Side-chain swaps in an antibody against a Hoeflea translational repressor

The target is the cytotoxic translational repressor of a Hoeflea toxin-antitoxin stability system.

Target sequence, whose residues appear without a prefix: MTWAVSFTKSARKQFSKLNPTDRSRVLKFLHERVVPHPDPRLLAKRLQGKTEELWRFRVGDLRIIVQISEGLMTIVVIEIGHRREIYR

Starting antibody Fv, with heavy (H:) and light (L:) chains each numbered sequentially: VH: EVQLVQSGAEVKKPGASVKVSCKASGYTITVQITHWVRQAPGQGLEWIGGIDLALGQAFYRRKFQGRVTMTADTSTSTVYMELSSLRSEDTAVYYCARELYYDDYYTDYWGQGTLVTVSS VL: DVQVTQSPSSLSASVGDRVTITCRSSQSLLDSDGKSYLSWYLHKPGKAPQLLIYEASTRASGVPDRFSGSGSGTDFTLTISSLQPEDFATYYCQQRYITLLTFGQGTKVEIK

Co-folded model of the target and the binder:
Amino acid sequence: MTWAVSFTKSARKQFSKLNPTDRSRVLKFLHERVVPHPDPRLLAKRLQGKTEELWRFRVGDLRIIVQISEGLMTIVVIEIGHRREIYR
Amino acid sequence: EVQLVQSGAEVKKPGASVKVSCKASGYTITVQITHWVRQAPGQGLEWIGGIDLALGQAFYRRKFQGRVTMTADTSTSTVYMELSSLRSEDTAVYYCARELYYDDYYTDYWGQGTLVTVSS
Amino acid sequence: DVQVTQSPSSLSASVGDRVTITCRSSQSLLDSDGKSYLSWYLHKPGKAPQLLIYEASTRASGVPDRFSGSGSGTDFTLTISSLQPEDFATYYCQQRYITLLTFGQGTKVEIK
């Protein structure tokens, strides 16, 4: 079984603003690591202190914030950005 | 003028494959998402998937995962949808459609539709 | 998946009638940018679907002002203020919040 990956409108816009190298890194990670993984939560950390259950993948200095629906085998990308930009 | 022109009607037997083309003009397909939608007789509109050339990825509805492939030829401004292991339930009109967002357009655009008939 | 459900499934109306169709989403379509990504389409047999409304309430280019959309989050309405002969068709809502798009089941508007 493979996971479906989808983006919110905001996340898709954020992806488009990444430089080409970072776009390639994100796509490679999602396609090669996340989509085929039996449980992609094992690749992620759960974010604490949120009312929604959110998970974070890390790809170099990039963070990818997602919702994971195991029952639907669906991952929705909510936010993509550099760690330093988010920390500000 | 934005225009999407699809390939002609096809008749296929169960178990075969079909590849529908969608030639775009009036815009650049590499900045847009092209969606594929079908309507079977007596049924509503059903999204099959889309190809996002800016992401370099295709996205498929789960029920079609493993049977559908979406590709593009940027040199001819053409997007393709190939559906394999055809069943009678796949008889439908198939549409390509250009995504509304990611440039300065204020509507979407659709191809004229391609009837695919799956029968013995 | 984000499901969207329309009501009613069909209705009968006369030219000049006010028509209202509702759409409910299984989850909020409100993005962090403050927009609700719900679209309305018109579809006639033998023709491609036509976008009427996007972002819940914005009319697409060339769409007459008798068509209006309202709502936010999970509950949305399409209104046709005075039905015209060309408006007899099937209407669909569609969520565009995530890239895995979904259509409602449709509302057929028929001549009374």

All structures and binding outcomes here are computed rather than measured.

Problem: The starting design is our first template. H:Ala54 grazes Arg12 and Phe15, H:Phe59 rests against Val5 and Phe7, and L:Tyr37 against Lys9. Is H:Ala54Trp/H:Phe59Lys/L:Tyr37Gln better, worse or the same for binding?

Solution: Worse, by prediction. The variant cannot be placed reliably, but losing two aromatic contacts and adding bulk at a third site may spoil the fit.

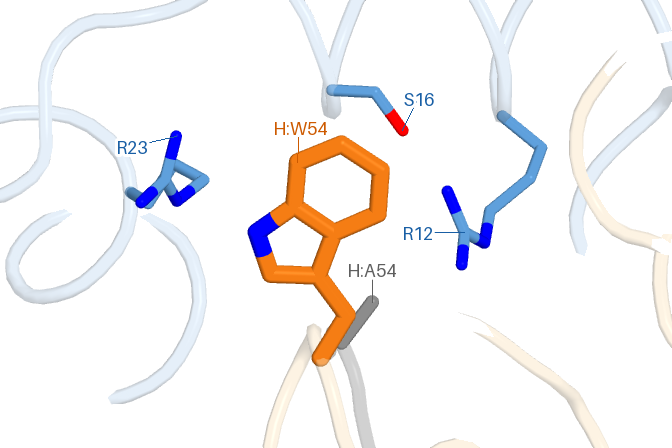
H:Ala54Trp overlaid on the template's pose near Arg12, Ser16 and Arg23, with the old side chain gray, the new orange and target residues blue. Each close-up shows one of several predicted models, with close polar atoms joined by dashes; some don't hold up in repeat predictions, and the text doesn't count them.

Problem: L:Asp31 hydrogen-bonds to Ser10, and L:Thr99 to Ser6 and Phe7. Rate L:Asp31Leu/L:Thr99Ile: helps, hurts or neutral?

Solution: It hurts predicted binding badly, leaving no dependable pose. Neither new side chain can form hydrogen bonds, which probably matters along this polar stretch.

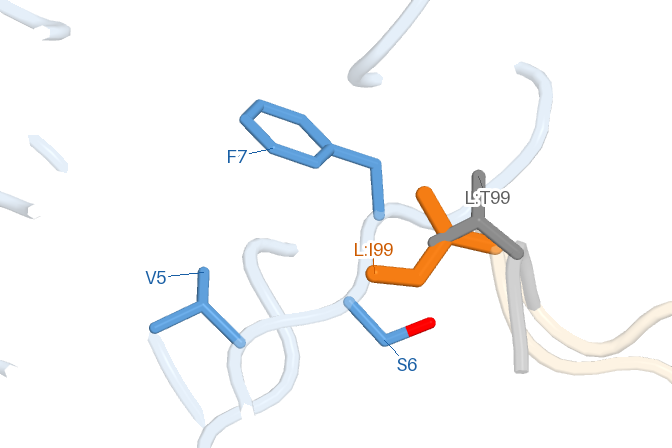
L:Thr99Ile overlaid on the template's pose beside Val5, Ser6 and Phe7.

Problem: H:Tyr102 has no lasting contact, L:Asp31 holds Ser10, and L:Tyr97 touches Thr8 while pairing backbones with Lys9. Is binding stronger or weaker with H:Tyr102Asn/L:Asp31His/L:Tyr97Phe?

Solution: Much weaker, as modelled, with the new contacts uncertain. Phenylalanine could keep a backbone bond, so losing the aspartate is the likelier culprit.

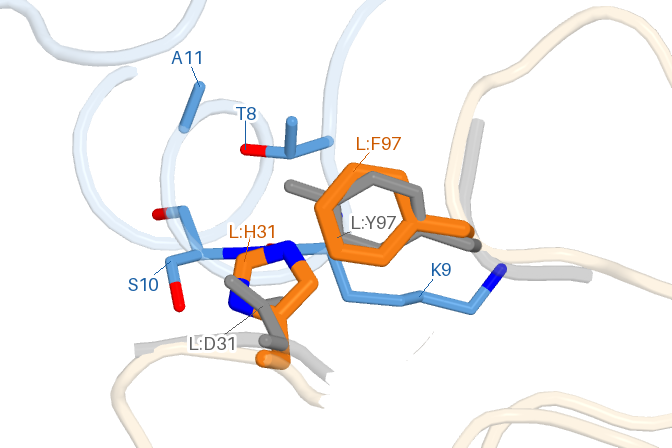
L:Asp31His/L:Tyr97Phe overlaid near Thr8, Lys9 and Ser10.

Problem: H:Leu55 lies against Arg12 and Phe15, and L:Ile98 along Ser6, Phe7 and Thr8. Would you expect H:Leu55Phe/L:Ile98Asn to destabilise the complex?

Solution: Yes, severe destabilisation is predicted, and no clear pose emerges. Polar asparagine may replace isoleucine's packing poorly, though the larger ring could share the blame.

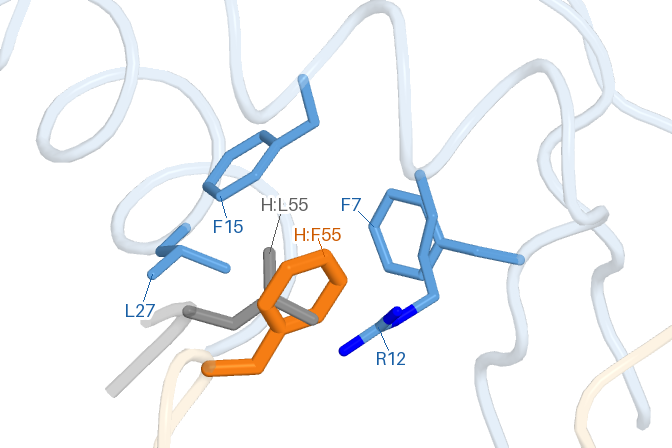
H:Leu55Phe among Phe7, Arg12, Phe15 and Leu27.

Problem: H:Leu55Asp/L:Asp31Gly replaces the same leucine by Arg12 and Phe15, plus the aspartate bonded to Ser10. Better, worse or the same?

Solution: Far worse in the prediction, with no trustworthy placement. A charge beside Phe15 is probably costly to bury, and glycine has no side chain to offer Ser10.

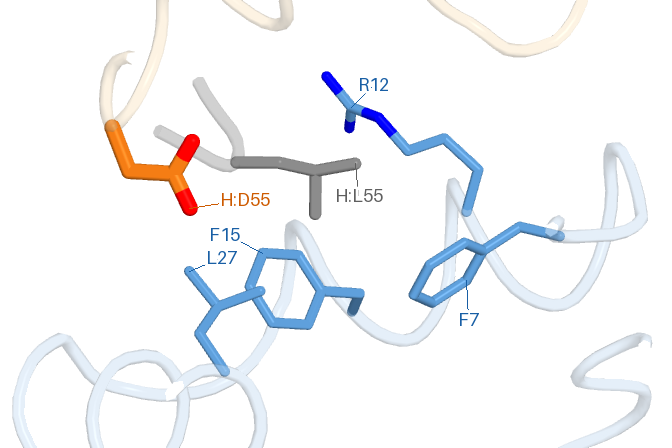
H:Leu55Asp overlaid among Phe7, Arg12, Phe15 and Leu27.

Problem: H:Asp52 forms a salt bridge with Arg12, while L:Ile98 and L:Thr99 line the stretch from Ser6 to Thr8. Does H:Asp52Ile/L:Ile98Gly/L:Thr99Ile help, hurt or do neither?

Solution: It is predicted to hurt greatly. The pose is unresolved, but giving up a charge pair, a packing surface and a hydroxyl together is a plausible cause.

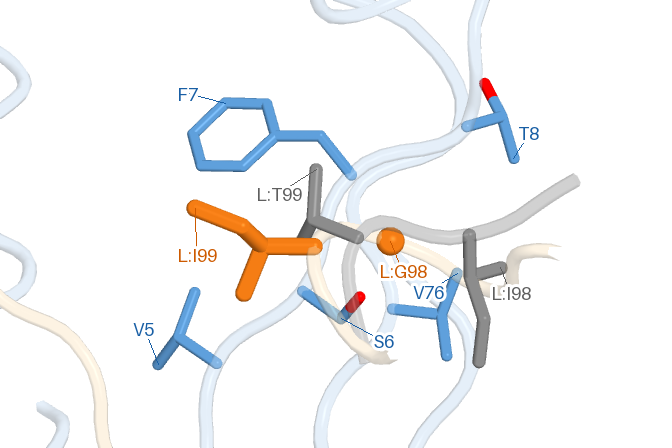
L:Ile98Gly/L:Thr99Ile overlaid near Ser6, Phe7, Thr8 and Val76.

Problem: H:Ala54 sits just by Arg12 and Phe15, H:Phe59 covers Val5 and Phe7, and L:Ile98 spans Ser6 to Thr8. Stronger or weaker with H:Ala54Trp/H:Phe59Trp/L:Ile98Ser?

Solution: Computed binding is much weaker, without a settled pose. The tryptophans may crowd the interface while serine leaves a gap.

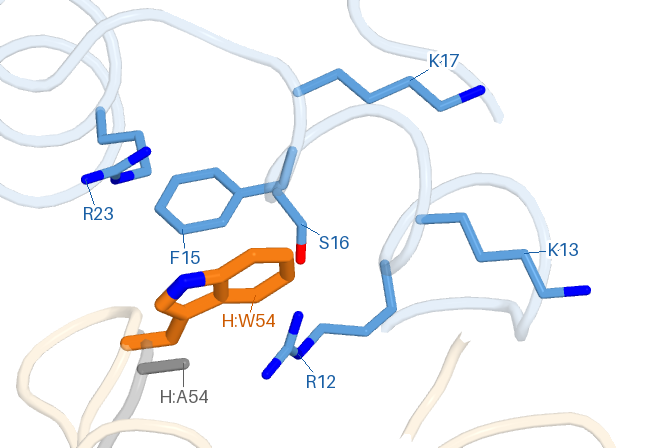
H:Ala54Trp overlaid near Arg12, Phe15 and Ser16.

Problem: L:Tyr97 leans on Thr8 and bonds to the Lys9 backbone. Would L:Tyr97Arg destabilise the complex?

Solution: No, predicted stability stays about the same. Arginine loses the Thr8 contact but keeps the backbone bond, which needs no particular side chain. Elsewhere, L:Ile98 reaches Val76 and H:Leu55 slips off Arg12, shifts that may cancel. The starting design remains the template.

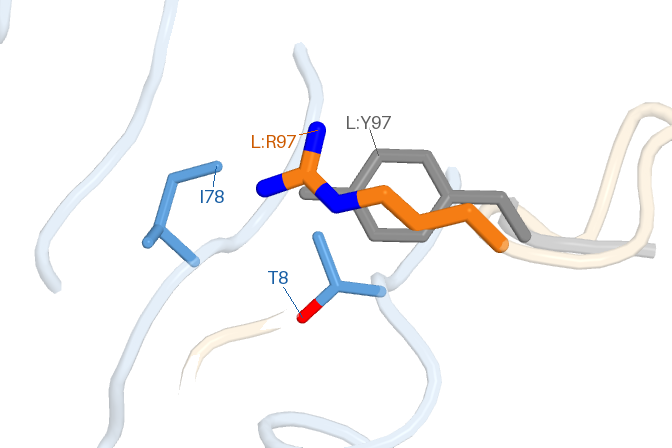
L:Tyr97Arg beside Thr8 and Ile78.

Problem: H:Ile33 makes no consistent contact, and L:Arg96 only brushes Lys9. Is H:Ile33Ala/L:Arg96Asp better, worse or the same?

Solution: Far better, by prediction, and this becomes the template. L:Asp96 forms a salt bridge and a backbone hydrogen bond with Lys9, so likely repulsion becomes attraction. H:Ala33 stays out of contact, but H:Val31 now bonds to Arg12 and H:Gln57 to the target's His31. The smaller alanine may let those loops settle, so either swap could contribute.

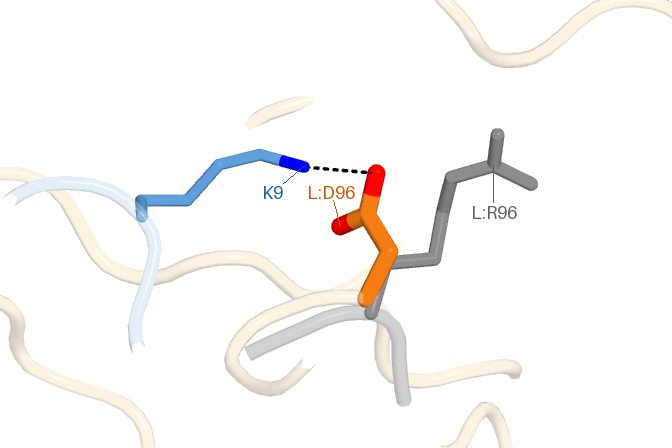
L:Arg96Asp beside Lys9.

Problem: In this new template, L:Tyr97 still touches Thr8 and pairs backbones with Lys9. Rate L:Tyr97Arg here: helps, hurts or neutral?

Solution: It helps predicted binding and joins the template. Arginine again keeps only the backbone bond. Around it, H:Glu99 and L:Asp31 gain bonds to Lys9 and H:Tyr102 meets Lys13, while some packing against Phe7 and Thr8 disappears. The same swap was neutral earlier, so its value seems to depend on context, perhaps because neighbouring L:96 is no longer positive.

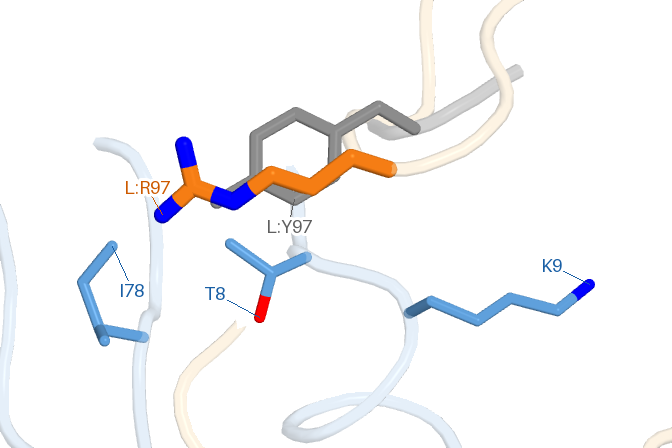
L:Tyr97Arg near Thr8, Lys9 and Ile78.

Problem: H:Asp52 pairs with Arg12, L:Lys35 sits near the similarly charged Lys13, and L:Arg97 bonds to the Lys9 backbone. Stronger or weaker with H:Asp52Glu/L:Lys35Glu/L:Arg97Tyr?

Solution: Much weaker, as computed, with no reliable geometry. Tyrosine undoes the previous gain, and the longer H:Glu52 may fit Arg12 poorly. Any benefit from an acid near Lys13 is hidden.

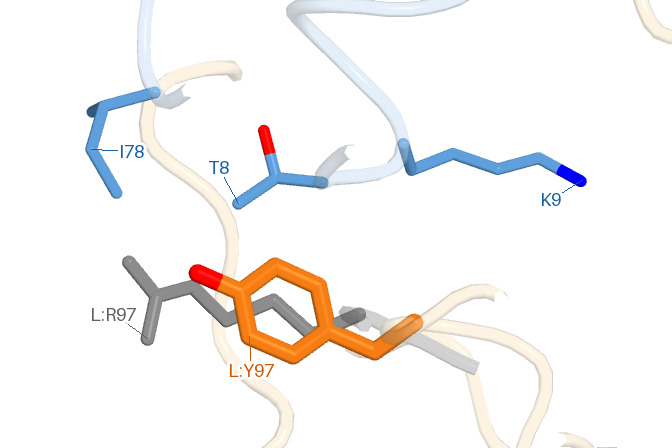
L:Arg97Tyr near Thr8, Lys9 and Ile78.

Problem: H:Leu55 nestles among Phe7, Arg12 and Phe15, H:Leu100 skims Lys9, and L:Thr99 touches Ser6 and bonds to Phe7. Would H:Leu55Phe/H:Leu100Tyr/L:Thr99Ile destabilise the complex?

Solution: Yes, the modelled complex is less stable. H:Phe55 trades Arg12 for Leu27, H:Tyr100 still only skims Lys9, and L:Ile99 keeps just the backbone pairing with Phe7. H:Val31 and H:Gln57 also lose their bonds to Arg12 and Val5. The missing threonine hydroxyl and the bulkier H:Phe55 are both plausible causes.

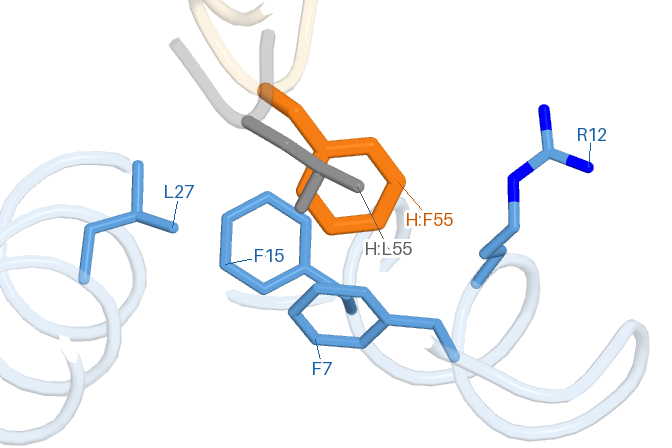
H:Leu55Phe with Phe7, Arg12, Phe15 and Leu27.

Problem: H:Leu100 hardly reaches Lys9, H:Tyr105 has no regular partner, and L:Ile98 now only grazes Ser6 to Thr8. Is H:Leu100Tyr/H:Tyr105Lys/L:Ile98Leu better, worse or the same?

Solution: Better, by prediction, and all three swaps enter the template. Their own contacts explain little: H:Tyr100 brushes Lys9, L:Leu98 brushes Thr8 and Val76, and H:Lys105 remains unengaged. However, H:Asp104 gains a salt bridge to Lys17, and H:Tyr101 and H:Tyr106 take over Lys13 from H:Tyr102. This heavy-chain loop may sit better against the target's helix, outweighing the lost backbone pairing between L:Thr99 and Phe7.

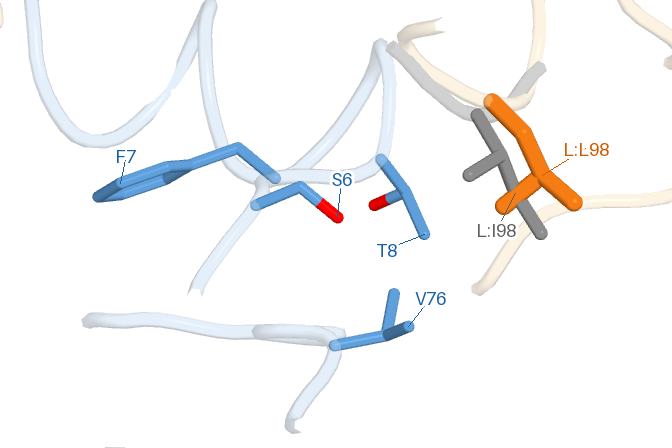
L:Ile98Leu beside Ser6, Phe7, Thr8 and Val76.

Problem: H:Glu99 and L:Asp96 both form salt bridges with Lys9, and L:Asp31 bonds to Thr8 and Ser10. Does H:Glu99Leu/L:Asp31Ile/L:Asp96Thr help, hurt or do neither?

Solution: It sharply hurts predicted binding, and no convincing pose remains. Stripping these acids probably leaves Lys9 without a countercharge and the nearby hydroxyls short of a partner.

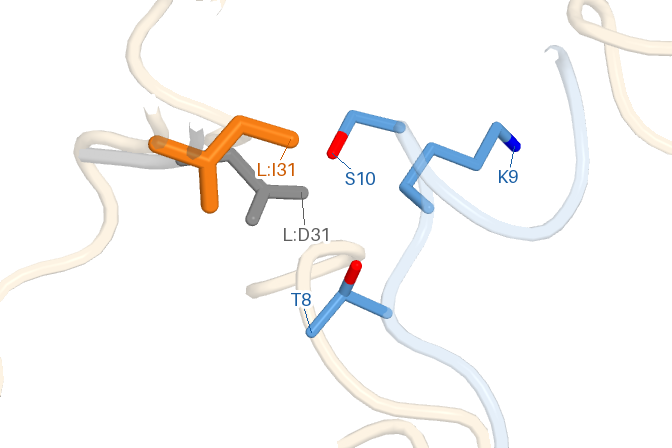
L:Asp31Ile overlaid near Thr8, Lys9 and Ser10.

Problem: H:Gln32 lacks a persistent contact, H:Tyr100 grazes Lys9, and L:Leu98 grazes Thr8 and Val76. Stronger or weaker with H:Gln32Asn/H:Tyr100Leu/L:Leu98Asp?

Solution: Much weaker in the model. H:Asn32 just reaches Arg12, H:Leu100 drifts out of contact, and L:Asp98 lies against Ser6. H:Phe59 leaves Ser6, and hydrogen bonds from H:Val31 to Arg12 and H:Gln57 to Val5 vanish. A charge may be unwelcome on this uncharged patch, although the other swaps could matter too.

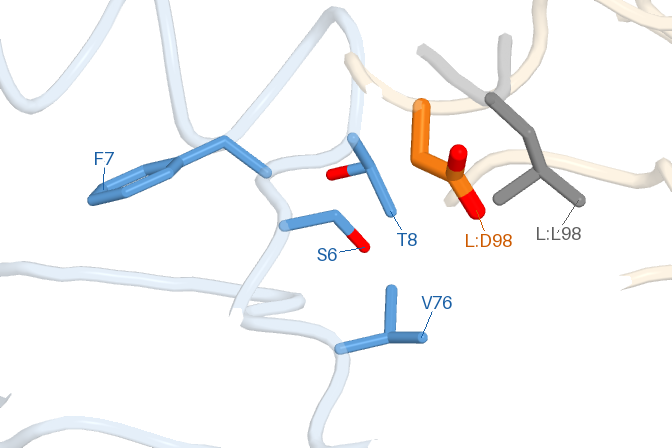
L:Leu98Asp beside Ser6, Phe7, Thr8 and Val76.

Problem: H:Ala54 lightly touches Arg12, Phe15 and Leu27, H:Glu99 pairs with Lys9, and L:Asp31 holds Thr8 and Ser10. Would H:Ala54Tyr/H:Glu99Trp/L:Asp31Lys destabilise the complex?

Solution: Yes, the predicted loss is large, and the placement is uncertain. Removing two acids and adding a lysine near Lys9 probably spoils the charge match, while the rings may add crowding.

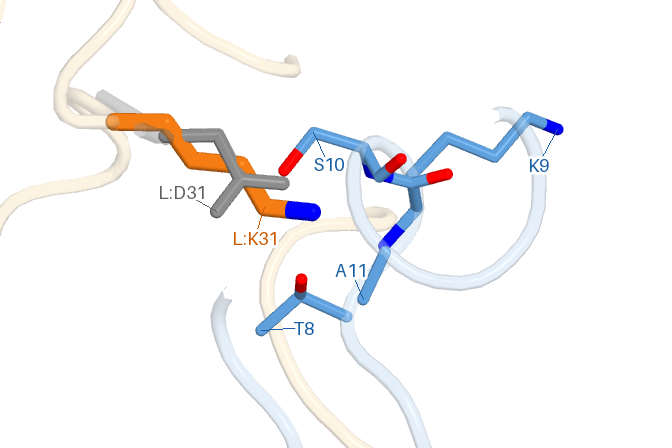
L:Asp31Lys overlaid near Thr8, Lys9 and Ser10.

The best variant overall carries H:Ile33Ala/H:Leu100Tyr/H:Tyr105Lys/L:Arg96Asp/L:Tyr97Arg/L:Ile98Leu and is predicted to bind far better than the start.

Its sequence: VH: EVQLVQSGAEVKKPGASVKVSCKASGYTITVQATHWVRQAPGQGLEWIGGIDLALGQAFYRRKFQGRVTMTADTSTSTVYMELSSLRSEDTAVYYCAREYYYDDKYTDYWGQGTLVTVSS VL: DVQVTQSPSSLSASVGDRVTITCRSSQSLLDSDGKSYLSWYLHKPGKAPQLLIYEASTRASGVPDRFSGSGSGTDFTLTISSLQPEDFATYYCQQDRLTLLTFGQGTKVEIK

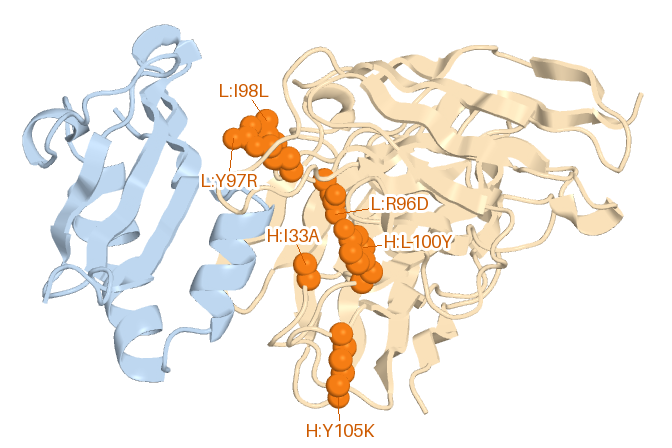
The final complex, with the target pale blue, the binder pale orange and side chains that differ from the start as orange spheres.

The predictions favor acidic side chains facing the target's positive helical surface: L:Asp96 and H:Glu99 at Lys9, H:Asp52 at Arg12, L:Glu55 at Lys13 and H:Asp104 at Lys17. Tyrosines at L:37, H:101 and H:106 surround Lys13. Short polar side chains supply hydrogen bonds, with L:Asp31 serving Thr8 and Ser10, and L:Thr99 the Phe7 backbone. Medium-sized aliphatic residues appear to suit H:55, against Phe7 and Phe15, and L:98, near Val76. Arginine at L:97 is favored once H:Ala33 and L:Asp96 are present.

The predictions argue against removing acids around Lys9, replacing L:Asp31, or putting isoleucine at L:99, glycine or polar residues at L:98, or large rings at H:54 and H:55. Those warnings come from combined swaps, so they mark patterns to avoid without fixing the cost of any one change.